# Fitting a minibinder to PilZ

The binder covers a patch of PilZ, a type IV pilus assembly protein from Gammaproteobacteria, where an exposed strand edge lies beside a short helix. Hydrophobic side chains fill the middle, and charges line the rim. The structures and binding effects described here are computed, and none was measured.

Target sequence: MSEFRKHGRKLVKCAVRLTHKEFGEIVTETRDISETGVFVSCADLVSFVAIGERIQAKLYADCDSVSETHLEVVRLSDEGVGLAFI

Starting binder: QIKFLFLSDKLTLARLLLENGPEAAEEYFDAVIDDTGLSSAEIVEQVQSNARFALRIIARRSGGAFKSARERRRALRKLRRKLRKILRRRQQ

Co-folded model of the target and the binder:
Amino acid sequence: MSEFRKHGRKLVKCAVRLTHKEFGEIVTETRDISETGVFVSCADLVSFVAIGERIQAKLYADCDSVSETHLEVVRLSDEGVGLAFI
Amino acid sequence: QIKFLFLSDKLTLARLLLENGPEAAEEYFDAVIDDTGLSSAEIVEQVQSNARFALRIIARRSGGAFKSARERRRALRKLRRKLRKILRRRQQ
Repeated sequence: MSEFRKHGRKLVKCAVRLTHKEFGEIVTETRDISETGVFVSCADLVSFVAIGERIQAKLYADCDSVSETHLEVVRLSDEGVGLAFI
Repeated sequence: QIKFLFLSDKLTLARLLLENGPEAAEEYFDAVIDDTGLSSAEIVEQVQSNARFALRIIARRSGGAFKSARERRRALRKLRRKLRKILRRRQQ
């Protein structure tokens, strides 16, 4: 399956609004959202958070859904930040 | 339309205002307005809300630009000045 062979745009971006003392409030794209957590593909954040820290979040999935939740940092890598639902 | 500015857009605007000529920043600003529906004032406010954080990221990406706190404070003042200037032009 090739989503990008045509000139069309991607349908809907998944986004998350994160609140944390180091950066205040930011909105970034997610790579994955699953039943257990969220992966934020933003390597720039890795240096500003630590495993075990809690981050308040608002999730914007499927266009109009907004879910308030709390996430915990469970993974740091060169690719981004893994966050688990609490 | 998305009613918020992504961190990536904030970083791009800040970099363009600090490192490139005004034409590149103005062009990107127009594109962001078209994509988000935000007003010029809303975009400026959202970039300003994370300006210190944006500069820390830009410095890390640039191999240590703005290494000292003094240099980062100077860059922050410059960025805020340029944001006010671009807003004034767009509110004519």

The binder's N-terminal loop lies across target A15, V27, T28, E29 and Y60. Binder L7, in helix 1, makes a backbone hydrogen bond with target V27. In helix 3, binder N50 bonds to the target backbone, F53 rests on target F23 and F48, and R56, I57, R60 and R61 reach target E22, D44, S47 and F48. Every swap is in the binder, made on and compared with the best design so far.

## 1. R56→L + I57→R + R61→H

Predicted affinity falls sharply, and no reliable pose emerges. The departing arginines paired with target E22 and D44, and I57 covered target F48, so lost charge pairing and lost packing are both plausible causes.

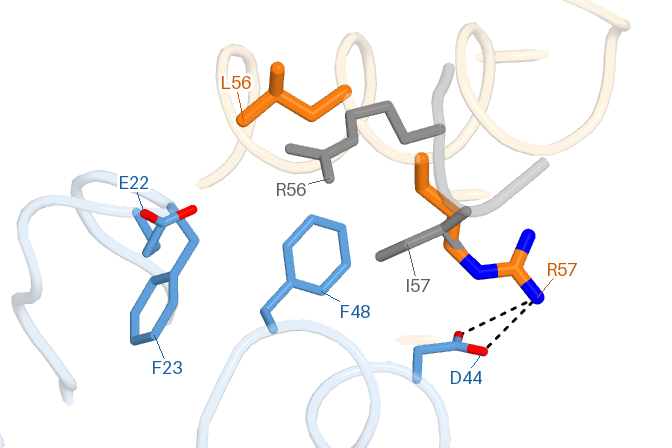
R56→L and I57→R near target E22, D44 and F48, with old side chains gray, new ones orange and target residues blue. Each close-up shows one of several predicted models, with close polar atoms joined by dashes; the text counts only contacts that most of the models share.

## 2. R56→G + R60→L + R61→Y

Computed binding drops steeply, with the binder's placement uncertain. None of these replacements can keep the arginines' salt bridges to target E22 and D44 or the side-chain hydrogen bond to S47. Glycine may also loosen helix 3.

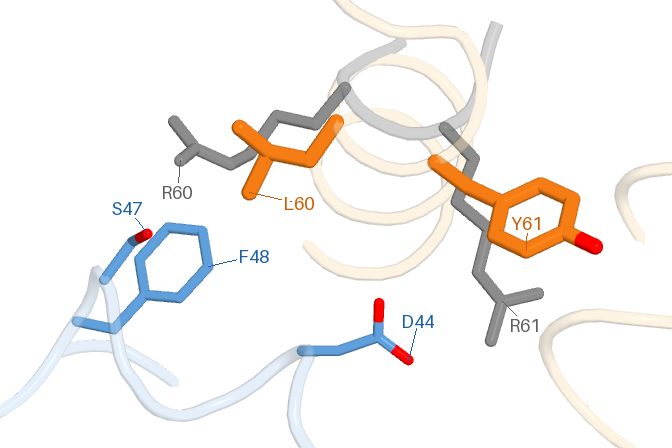
R60→L and R61→Y near target D44, S47 and F48, laid onto the earlier pose.

## 3. F6→I + L7→F + L11→F

These swaps are predicted to diminish binding greatly. I6 keeps target T28 and E29 but lets go of A15 and V27. F7 and F11 add bulk without finding new partners, and binder N50 loses its bond to target F23.

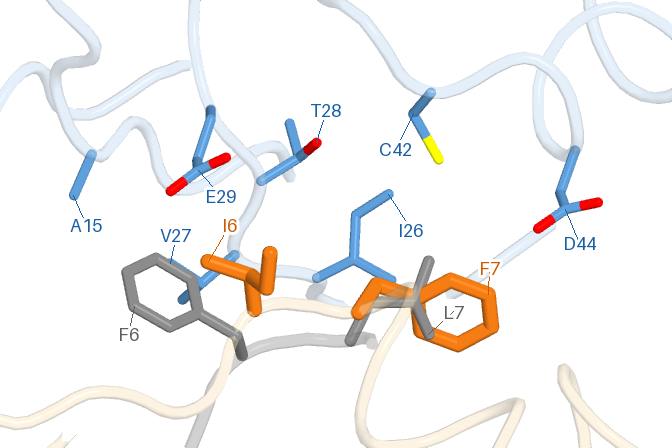
F6→I and L7→F beside target A15, I26, V27, T28 and E29.

## 4. F4→L + F6→L + K10→A

Predicted affinity rises, making this the best design so far. Both leucines give up target A15 but keep the rings' other partners, including V27. A10 drops a glancing contact with target E25, and binder N50 loses its bond to target F23. Leucine may fit this surface more easily, though the contacts alone don't explain the gain.

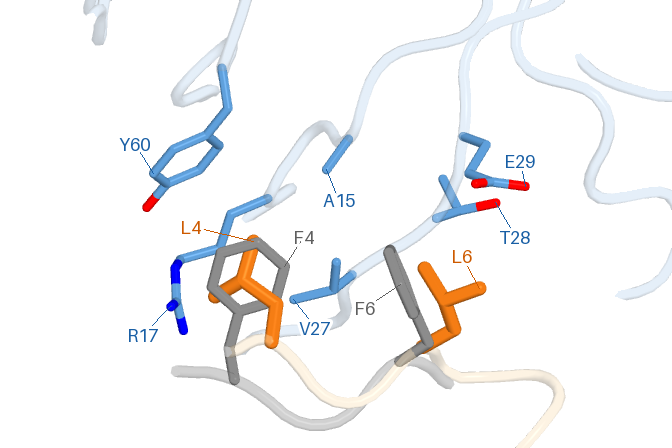
F6→L and F4→L over target A15, V27, T28, E29 and Y60.

## 5. L5→M + F53→Y + R56→Y

Computed binding goes far down, and the complex has no dependable arrangement. F53 sat among target F23, I26 and F48, where a hydroxyl may be awkward to bury. Y56 also cannot supply the salt bridge to target E22.

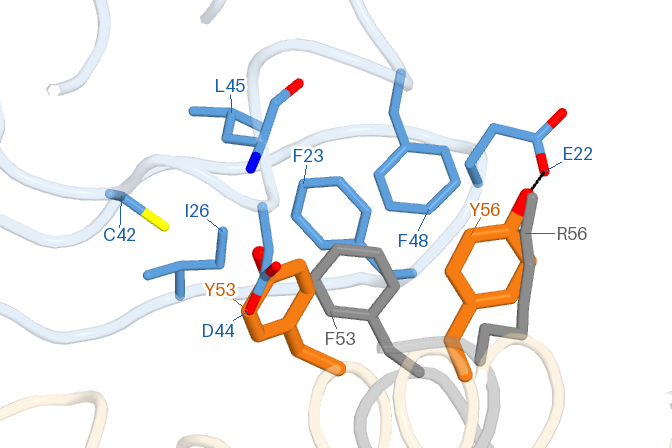
F53→Y and R56→Y near target E22, F23, I26 and F48.

## 6. L7→V + R56→Q + R60→K

Predicted affinity falls a long way. V7 keeps its backbone bond and adds packing on target V27. However, Q56 loses its hold on target E22, and K60 leaves F48 and only grazes S47, which suggests the cost lies in helix 3.

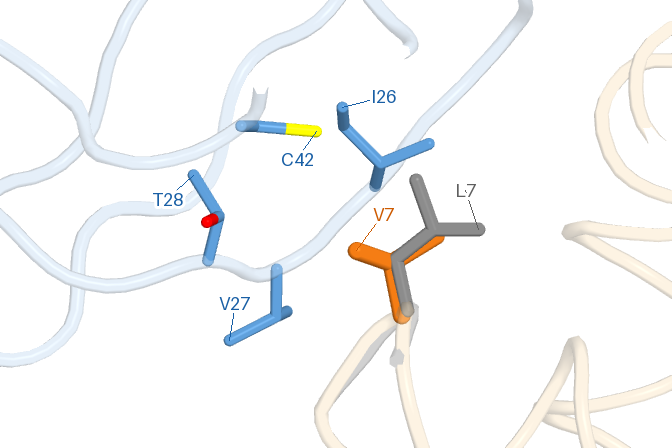
L7→V beside target I26, V27, T28 and C42.

## 7. L5→M + F53→Y + R60→P

The combination is predicted to diminish binding severely, leaving no trustworthy pose. Besides the hydroxyl at 53, a helix-distorting proline replaces the arginine that lay on target S47 and F48.

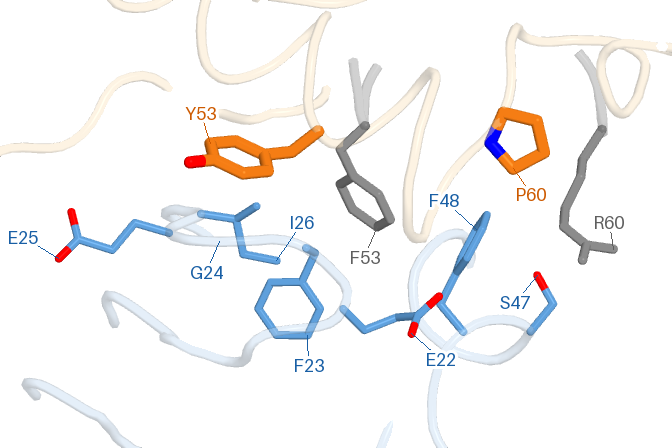
F53→Y and R60→P near target F23, I26, S47 and F48, laid onto the earlier pose.

## 8. L5→I + L6→V + F53→E

Computed binding plunges, and the docking is unresolved. The likeliest cause is a carboxylate replacing the ring among target F23, I26 and F48, though shortening L6 could also thin the packing on the target strand.

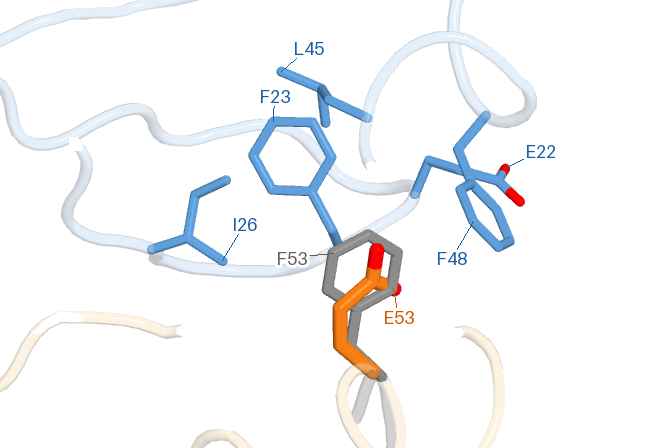
F53→E near target F23, I26, L45 and F48, laid onto the earlier pose.

## 9. I2→Y + L6→H + R60→Q

Predicted affinity falls heavily. Y2 reaches target A15 and V27 as well as Y60, but H6 merely brushes E29. The loop appears to shift: binder L4 leaves target Y60, and L7 loses its backbone bond to V27. Q60 hydrogen-bonds to target S47 but no longer covers F48.

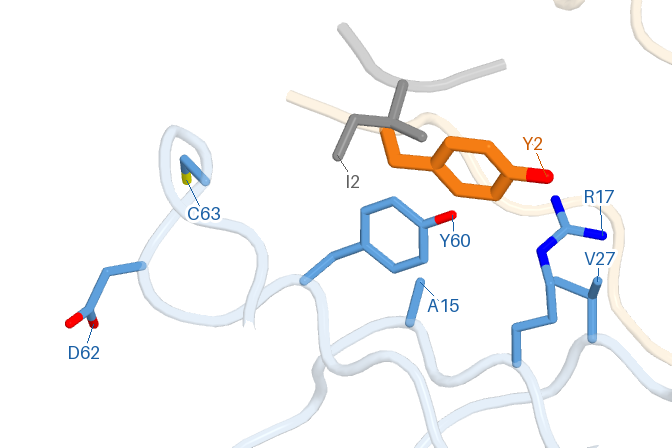
I2→Y near target A15, V27 and Y60.

## 10. L6→F + F53→I + R61→N

Computed binding goes down sharply. F6 regains target A15, but I53 no longer reaches I26, and neutral N61 loses the salt bridge with D44. Extra loop contact apparently cannot make up for those losses.

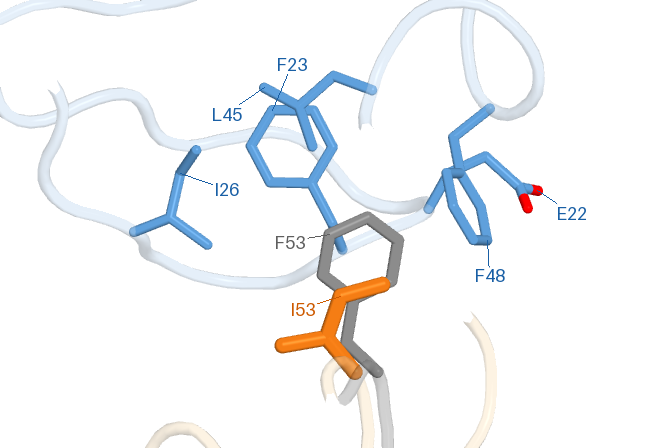
F53→I among target F23, I26, L45 and F48.

## 11. L4→N + L7→Q + R56→K

These swaps are predicted to diminish binding greatly. N4 trades packing on target Y60 for a hydrogen bond to R17, and binder N50 loses its bond to target E25. Q7 and K56 keep their predecessors' contacts, but polar groups at 4 and 7 probably suit the hydrophobic surface poorly.

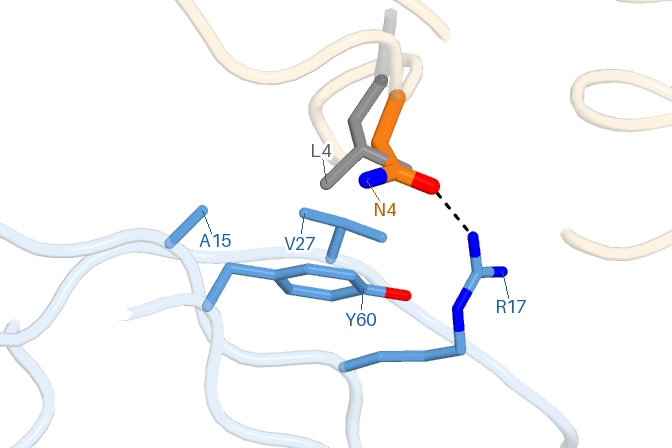
L4→N near target R17, V27 and Y60.

## 12. L5→F + L11→E + F53→Y

Predicted affinity falls steeply, with no settled pose. E11 puts an acid where leucine skimmed target D44, inviting repulsion. Y53 again accompanies an uncertain complex, though always alongside a swap at 5, so its own effect is unclear.

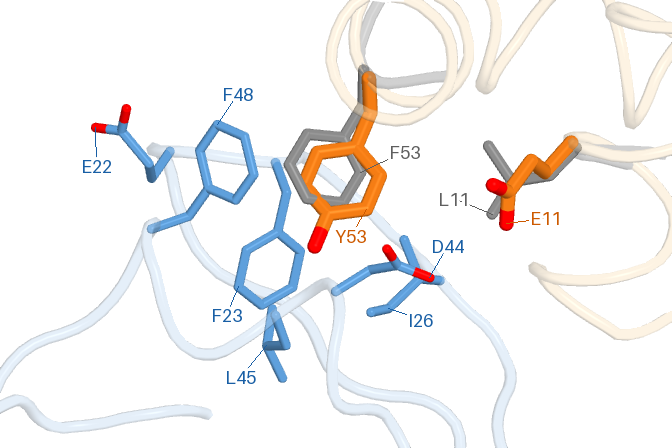
F53→Y and L11→E near target F23, I26, D44 and F48, laid onto the earlier pose.

## 13. I2→V + L7→M + I57→V

Computed binding goes far down, and the binder cannot be placed with confidence. The original residues touched target Y60, I26, V27, D44 and F48. The swaps are conservative, and those contacts don't explain so large a loss.

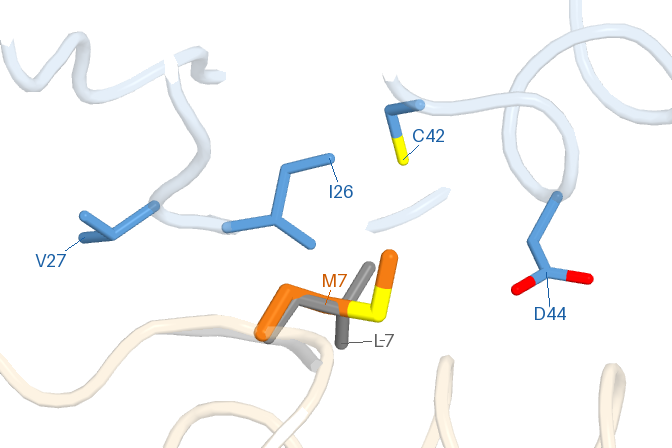
L7→M beside target I26, V27, C42 and D44.

## 14. F53→M + R56→K + R60→I

Predicted affinity tumbles, and the pose is unreliable. All three original side chains packed on target F48. Losing the flat ring and both guanidinium groups may leave that aromatic residue poorly covered.

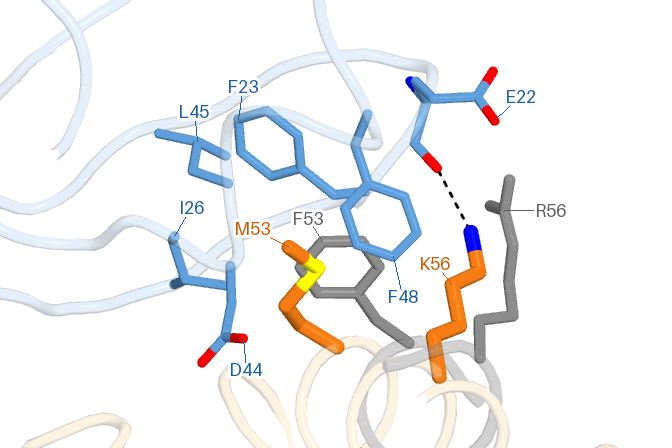
F53→M and R56→K near target E22, F23, I26 and F48.

## 15. S49→R + N50→Q + I57→A

This set is predicted to boost binding and becomes the best design so far. Where serine had no steady partner, R49 forms a salt bridge with target E25, despite the like charge of R17 nearby. The longer Q50 trades a backbone bond at target E25 for one at V27 and packs on I26 and V27.

A57 keeps target D44 but leaves F48, while binder F53 gains D44 and L45, perhaps because the helix settles closer. Binder R56 loses its salt bridge to target E22. No swap can be credited alone.

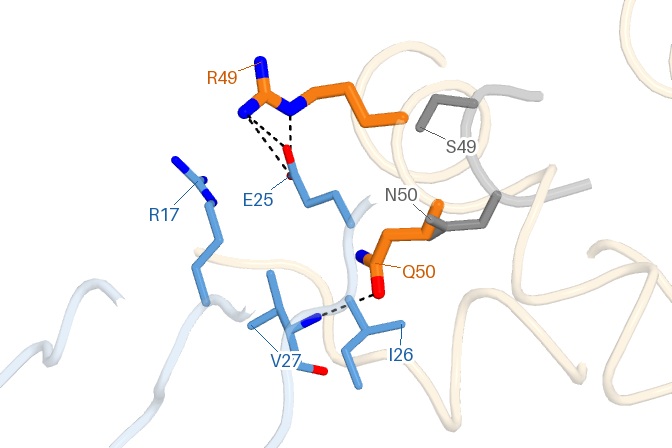
N50→Q and S49→R along target R17, E25, I26 and V27.

## 16. L4→G + L5→G + Q50→Y

Computed binding collapses, with no convincing pose. The glycines remove packing on target V27 and Y60 and probably loosen the loop. Tyrosine is also unlikely to reproduce the bond from Q50 to the target backbone.

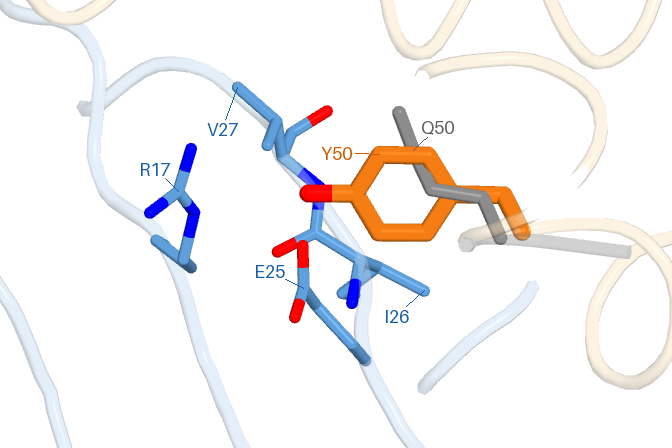
Q50→Y near target E25, I26 and V27, laid onto the earlier pose.

## 17. L7→V + S8→K + E27→G

Predicted affinity is essentially unchanged, and the swaps are not kept. Binder positions 8 and 27 have no lasting target contact before or after. V7 preserves the packing on target I26 and the bond to V27, which supports attributing the loss in design 6 to its arginine swaps.

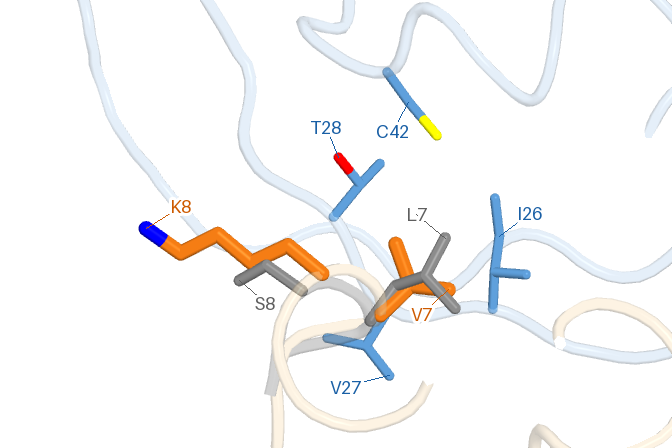
L7→V and S8→K near target I26, V27, T28 and C42.

## 18. L7→F + L11→F + R49→Q

Computed binding goes down. Q49 hydrogen-bonds to target R17 but gives up the salt bridge and packing with E25, a plausible source of the loss. F7 gains contact with target D44, while F11 loses touch with it.

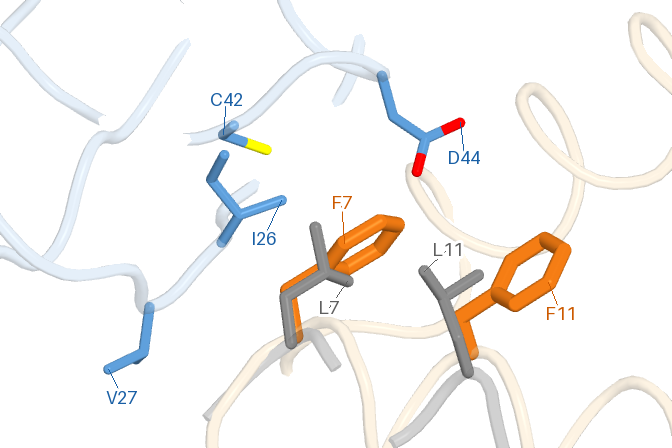
L7→F and L11→F near target I26, V27, C42 and D44.

## 19. R56→V + R60→N + R61→E

Predicted affinity falls. V56 still touches target F48 but loses the bond to the E22 backbone, and N60 leaves F48. E61 abandons the salt bridge with target D44, as expected from reversing its charge.

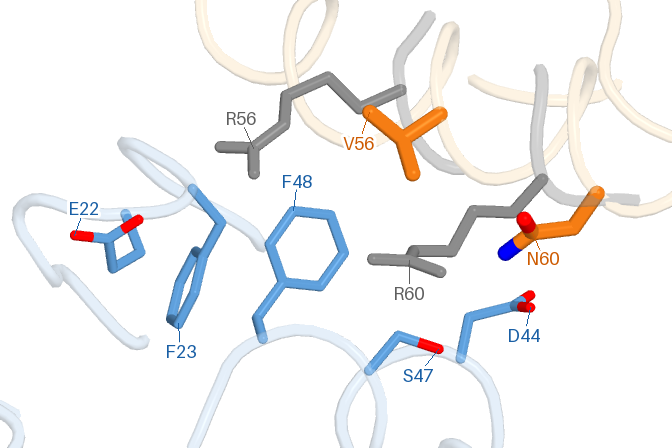
R56→V and R60→N near target E22, D44, S47 and F48.

## What the predictions favor

The best overall is design 15, carrying F4→L + F6→L + K10→A + S49→R + N50→Q + I57→A. Its predicted affinity is far above the start's, and its interface is modelled with confidence.

Final binder: QIKLLLLSDALTLARLLLENGPEAAEEYFDAVIDDTGLSSAEIVEQVQRQARFALRAIARRSGGAFKSARERRRALRKLRRKLRKILRRRQQ

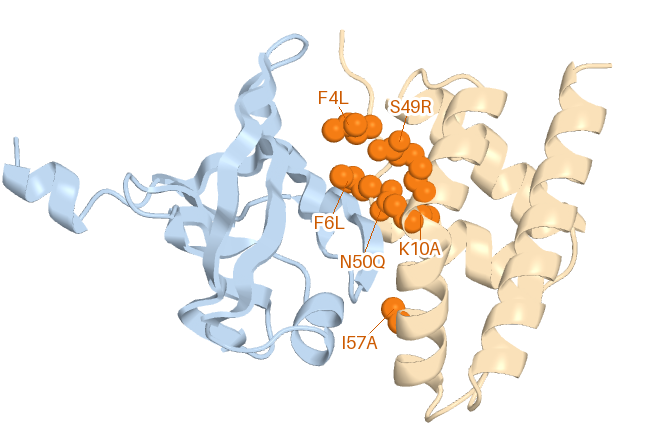
The final complex, with the target pale blue, the binder pale orange and side chains that differ from the start as orange spheres.

Because swaps came in groups, each preference is an inference. Along the target strand, the predictions favor leucines at binder 4 and 6, covering target V27, T28, E29 and Y60, with I2 also on Y60. Leucine or valine at 7 covers target I26 while its backbone bonds to V27.

In helix 3, they favor F53 against target F23, I26, L45 and F48, with a small residue at 57 and Q50 reaching the target V27 backbone. Arginines suit the rim: binder 49 and 61 pair with target E25 and D44, while 56 and 60 lie on F48 and reach E22 and S47.

The predictions argue against polar residues or glycine in the loop's packing positions, replacing F53, proline in helix 3, acids facing target D44, and stripping away the rim arginines.